# Nanobody variants against a HicA family toxin

The target is a type II toxin-antitoxin system HicA family toxin from Nitrospinota.

Target sequence: MVNFEKTLASMKKNPQGWRIEDVQRMADQESIKWRQGKGSHCLFDFGETILSIPAKRPIKPFYIKQFVKLLETRG

Starting nanobody, numbered sequentially along the chain: DVQLVESGGGLVQPGGSLRLSCAASESTISKYRMAWYRQGPGEQRELVAVITSKGRIDFADSVKGRFTISRDNAKNMVYLLMSNLRPEDTAVYYCNRIYGYPWGQGTQVTVSS

All structures and binding effects here come from computation and have not been measured in a laboratory.

## CDR1 and CDR2 at the two ends of the target chain

Q: Step 1 swaps V to A at position 50, in CDR2, where the valine rests against target E5. Should this swap go into the affinity-maturation round?

A: No; on this background it is predicted to undermine binding severely. The variant has no reliable bound structure, so its contacts are unknown. Losing two methyl groups may loosen the fit against E5 in the starting design, which remains the current lead.

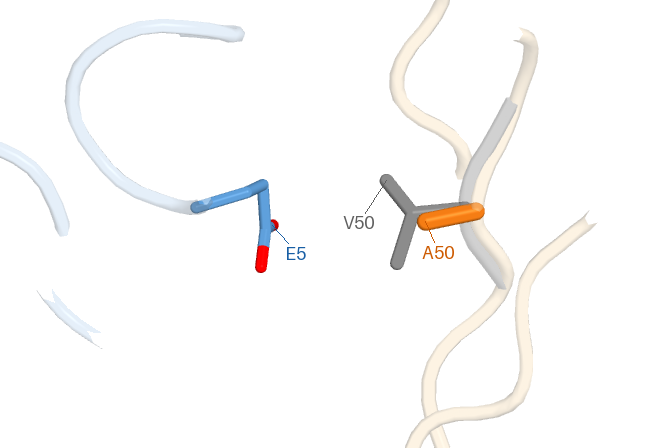
V to A at position 50 is overlaid on the earlier pose beside target E5, with the old side chain gray, the new one orange and the target residue blue. Each close-up shows one of several predicted models, with close polar atoms joined by dashes; the description keeps to bonds found in a majority of the models.

Q: Binder Y32, in CDR1, lies against target E72 and T73. Up, down, or flat: binding after Y to Q at position 32?

A: Down, and steeply, in the prediction. The variant cannot be placed on the target with confidence. A flexible, polar glutamine probably cannot replace the broad ring that covers the end of this target helix.

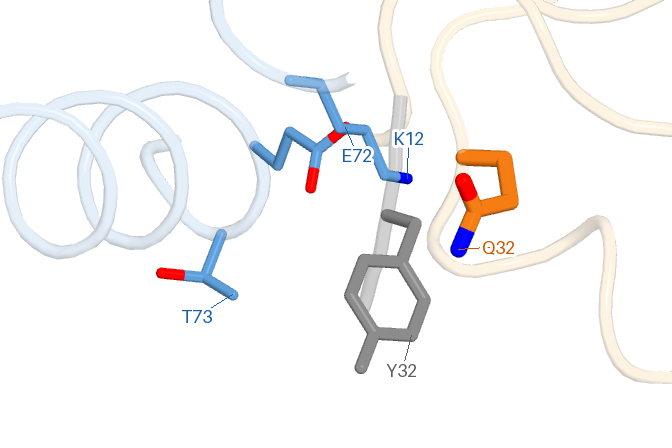
Y to Q at position 32 is shown with target K12, E72 and T73.

Q: Step 3 swaps S to D at position 53, where the CDR2 serine only grazes target T73, R74 and G75. Might this variant be expected to bind more poorly?

A: Yes, much poorer binding is expected, and no dependable complex emerges. Although R74 might seem a partner for aspartate, the new charge could be repelled by the nearby end of the target chain, or simply lack room.

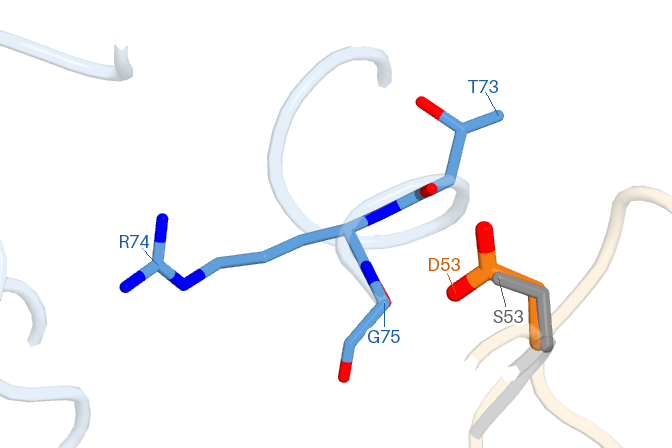
S to D at position 53 is overlaid on the earlier pose near target T73, R74 and G75.

Q: Step 4 swaps V to I at position 50, enlarging the side chain that meets target E5. Should it go into the maturation round?

A: No; predicted binding falls sharply, and the binding geometry is uncertain. The extra carbon may crowd the contact. Since alanine also does badly in the starting design, size alone does not explain this position.

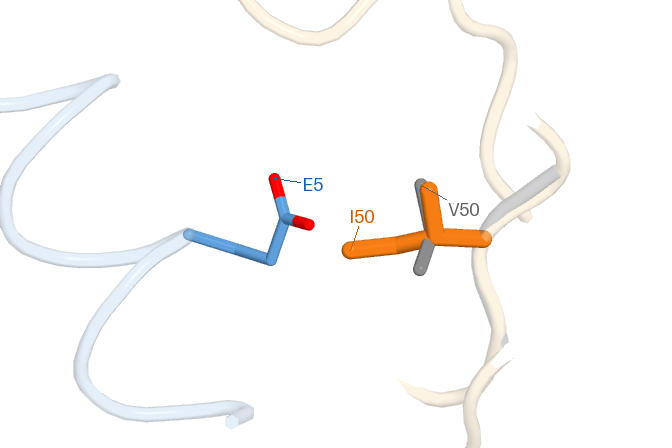
V to I at position 50 is overlaid on the earlier pose next to target E5.

Q: Binder D58, in CDR2, touches the target's first residue, M1. Is binding up, down, or flat after D to R at position 58?

A: Far down, by prediction, with no trustworthy arrangement of the two proteins. Arginine reverses the charge and adds length, and either change could be unwelcome beside the target's amino terminus.

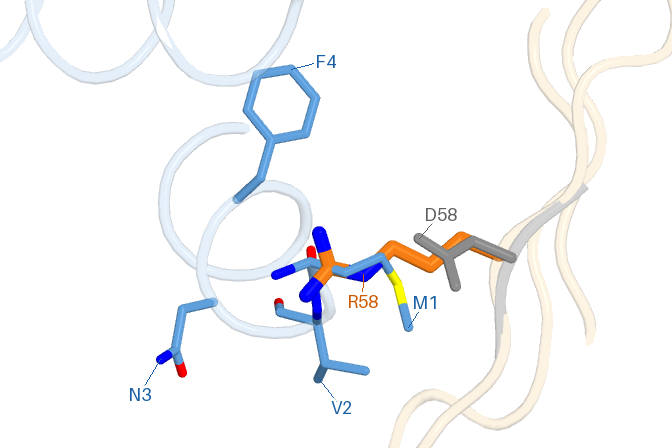
D to R at position 58 is overlaid on the earlier pose with target M1, V2, N3 and F4.

## CDR2 and CDR3 outside the contact surface

Q: Step 6 swaps I to T at position 57, a CDR2 residue with no consistent target contact. Might this variant be expected to bind more poorly?

A: No; it is predicted to bind better, and it becomes the current lead. Threonine makes no lasting contact either, so the contacts do not explain the gain. An indirect effect on the loop is possible, since its neighbours R56 and D58 both meet the target.

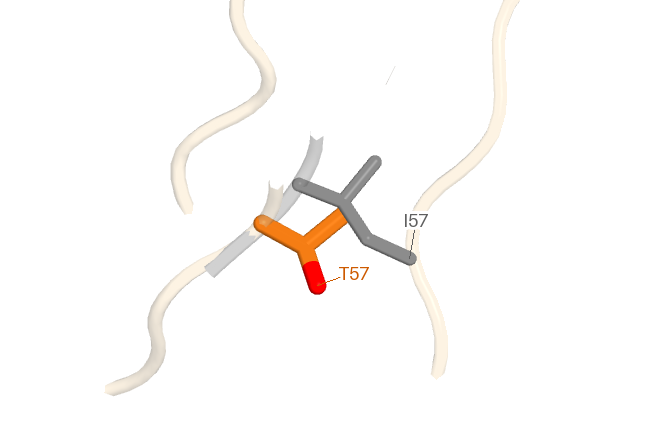
I to T at position 57 is shown, with no target residue near enough to draw.

Q: Step 7 keeps T57 and swaps Y to G at position 101, where the CDR3 tyrosine has no stable contact with the target. Should this swap go forward?

A: Yes; it is predicted to boost binding, so the current lead now carries T57 and G101. Glycine also stays off the target, but binder Y99 gains packing against target K12. Removing the ring or freeing the backbone may let CDR3 settle more closely on that helix.

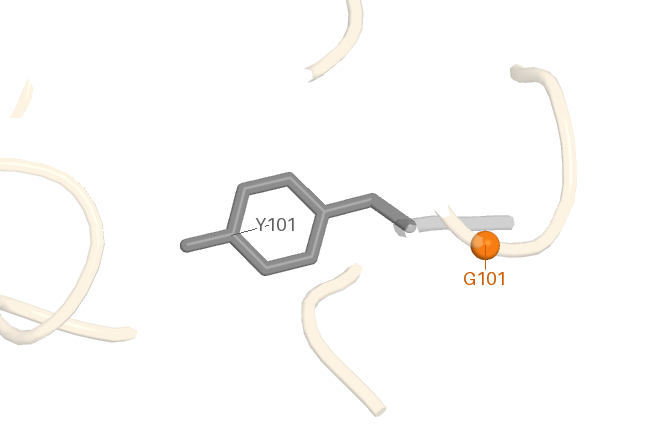
Y to G at position 101 is shown, with no target residue within drawing range.

## Around target E30 and the carboxyl end

Q: Binder T52, in CDR2, sits against target G75 and hydrogen-bonds to its backbone. Up, down, or flat: binding after T to S at position 52?

A: Down, by a large computed margin. Serine keeps the hydrogen bond but loses the packing on G75, and binder R33 loses a contact it makes with target F4 in the current lead. Threonine's methyl group seems to matter, perhaps by filling space and steadying the surrounding interface.

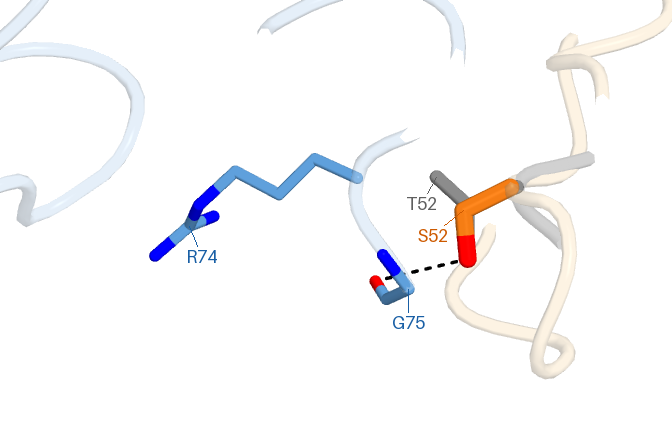
T to S at position 52 is shown with target R74 and G75.

Q: Step 9 swaps R to Q at position 33, in CDR1. The arginine forms salt bridges with target E5 and E30, leans on F4 and shares a backbone-to-backbone hydrogen bond with E72. Might the variant bind more poorly?

A: Yes, far poorer binding is expected, and no convincing bound position is found. Glutamine is shorter and neutral, so it probably cannot hold the two glutamates as arginine does.

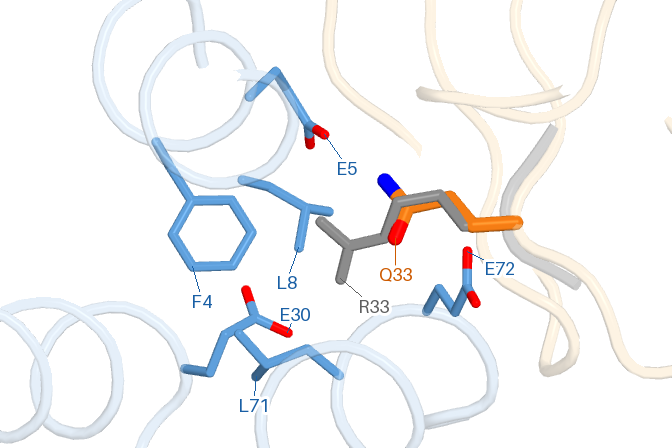
R to Q at position 33 is overlaid on the earlier pose among target F4, E5, L8, E30, L71 and E72.

Q: Step 10 swaps R to D at position 33, replacing the same partner of target E5 and E30. Does this swap belong in the maturation round?

A: No; it is predicted to weaken binding greatly, and its contacts cannot be read reliably. Aspartate would put a negative charge near two others. Together, the two swaps suggest that this site needs a long, positive side chain.

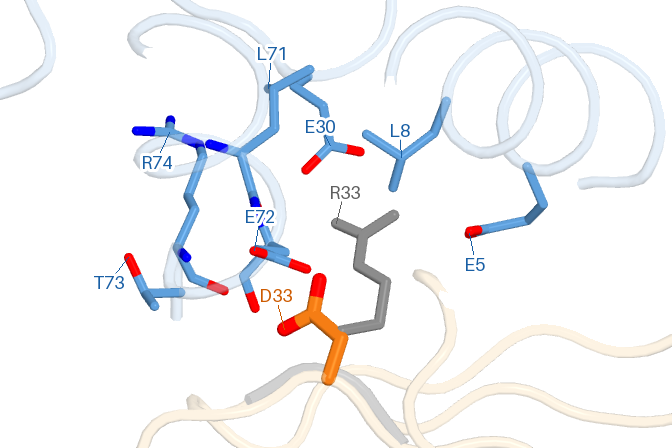
R to D at position 33 is overlaid on the earlier pose, with target residues including E5, E30 and E72.

Q: Binder K31, in CDR1, only brushes target E72 and T73. Does binding go up, go down, or stay flat after K to G at position 31?

A: Predicted binding goes a long way down. Glycine keeps the same faint contacts, but binder Y32 no longer packs against target E72, nor binder R33 against target F4. Glycine may make the loop too flexible to position these neighbours.

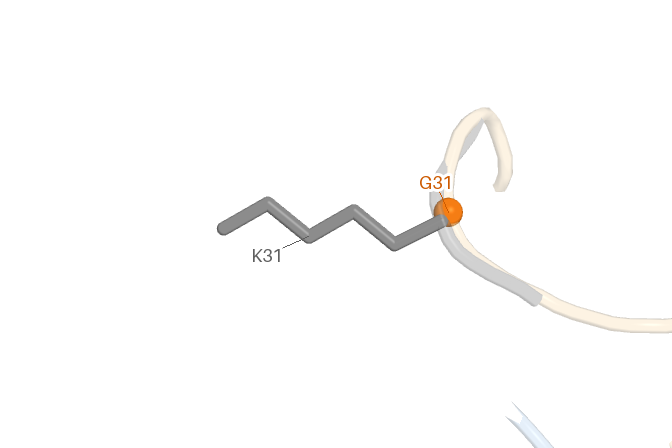
K to G at position 31 is shown, with no target residue close enough to include.

## CDR2 and the target's amino end

Q: Step 12 swaps V to A at position 50, this time alongside T57 and G101. In the current lead, the valine touches target M1 as well as E5. Might this variant be expected to bind more poorly?

A: No; better binding is predicted, and A50 joins the current lead. Alanine stays against E5 and gives up M1. Meanwhile, binder F59 gains a backbone-to-backbone hydrogen bond with target M1, and binder D58 gains contact with target V2.

The smaller side chain may let the target's first residues lie along the binder's backbone. The same swap does very badly in step 1, so its benefit appears to depend on T57, G101 or both.

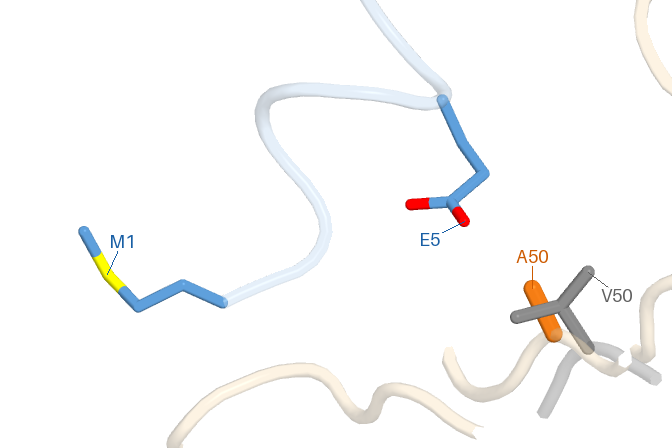
V to A at position 50 is shown with target M1 and E5.

## The CDRs along the target's helices and tail

Q: In the current lead, binder R97 in CDR3 sits near target K12, another positive residue. Up, down, or flat: binding after R to D at position 97?

A: Sharply down in the prediction, with no well-defined complex. Reversing the charge looks attractive beside K12, but target E72 is also nearby and forms a salt bridge with R97 in the starting design. Aspartate may repel that glutamate or disturb the shape of CDR3.

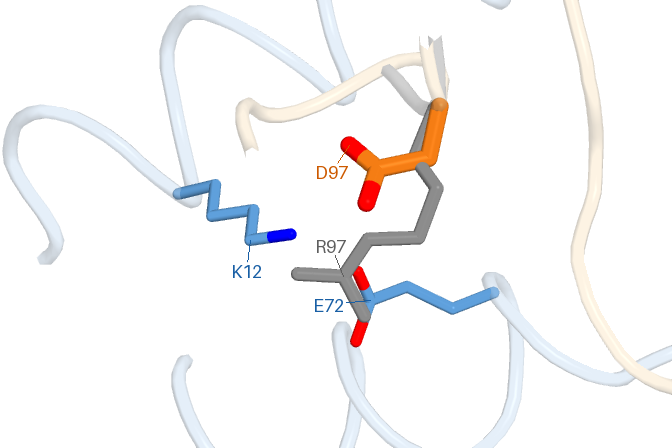
R to D at position 97 is overlaid on the earlier pose with target K12 and E72.

Q: Step 14 swaps Y to G at position 32, where the ring still covers target E72 and T73. Should this swap enter the maturation round?

A: No; modelled binding suffers heavily, and the binder's placement is unresolved. Both glycine and glutamine lack the aromatic ring, which supports the idea that its flat packing surface matters here.

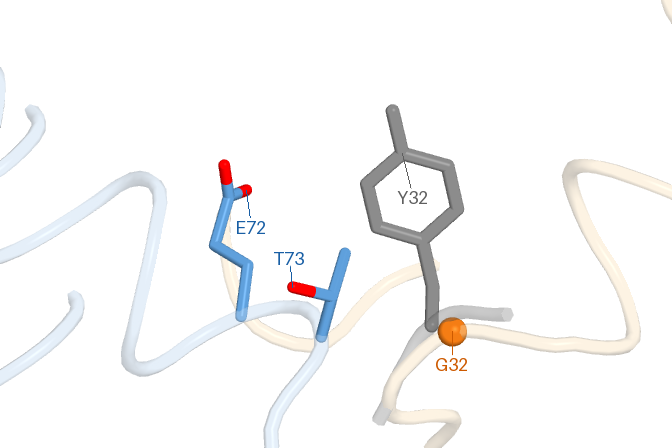
Y to G at position 32 is overlaid on the earlier pose beside target E72 and T73.

Q: Binder Y99, in CDR3, lies across target A9, K12 and K13, with a backbone hydrogen bond to K12. Might Y to N at position 99 give poorer binding?

A: Yes, a large loss is expected, and no credible bound structure results. Asparagine could in principle keep a backbone bond, but it is probably too small and polar to cover the alanine and the hydrocarbon stems of the lysines.

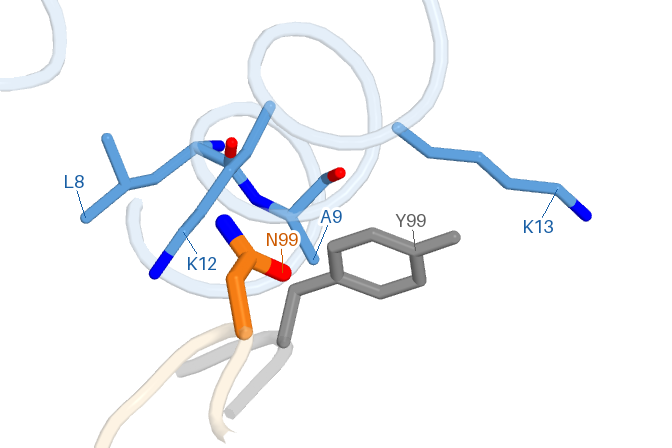
Y to N at position 99 is overlaid on the earlier pose with target L8, A9, K12 and K13.

Q: Step 16 swaps T to N at position 52, where threonine both packs and hydrogen-bonds with target G75. Is binding up, down, or flat?

A: Down, with a large predicted drop and no clear docking position. Asparagine can form hydrogen bonds, but its reach and shape differ. Taken with the serine result, this suggests that the site prefers threonine's compact pairing of hydroxyl and methyl groups.

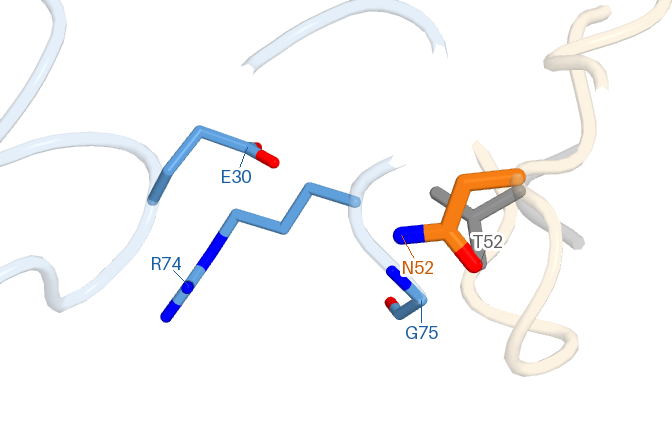
T to N at position 52 is overlaid on the earlier pose near target E30, R74 and G75.

## The whole interface

The best design comes from step 12 and is predicted to bind far better than the start. It carries I to T at position 57, Y to G at position 101 and V to A at position 50.

Its sequence: DVQLVESGGGLVQPGGSLRLSCAASESTISKYRMAWYRQGPGEQRELVAAITSKGRTDFADSVKGRFTISRDNAKNMVYLLMSNLRPEDTAVYYCNRIYGGPWGQGTQVTVSS

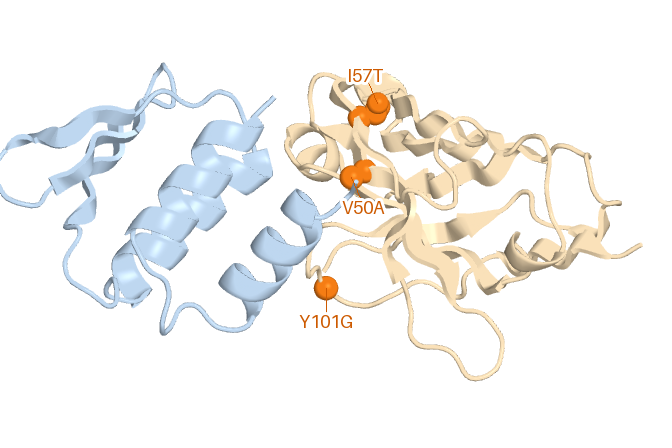
The whole complex shows the target in pale blue and the binder in pale orange, with side chains that differ from the start as orange spheres.

## What this target wants from a binder

The predictions favor a long, positive side chain at binder position 33, where arginine bridges target E5 and E30. They also favor aromatic rings against the helices, with Y32 on target E72 and T73, and Y99 on target A9, K12 and K13. At target G75, binder T52 supplies both a hydrogen bond and packing. Binder L47, K54, R56, F59 and I98 make contacts too, although no swap tests them.

Alanine is favored at position 50 once T57 and G101 are present, with binder D58 and F59 then engaging the target's amino end. Positions 57 and 101 appear to help indirectly.

The predictions argue against aspartate at 33, 53 or 97, arginine at 58, glycine at 31 and, at least in the starting design, isoleucine at 50. They also discourage neutralizing R33, removing the ring at 32 or 99, and replacing T52 with serine or asparagine.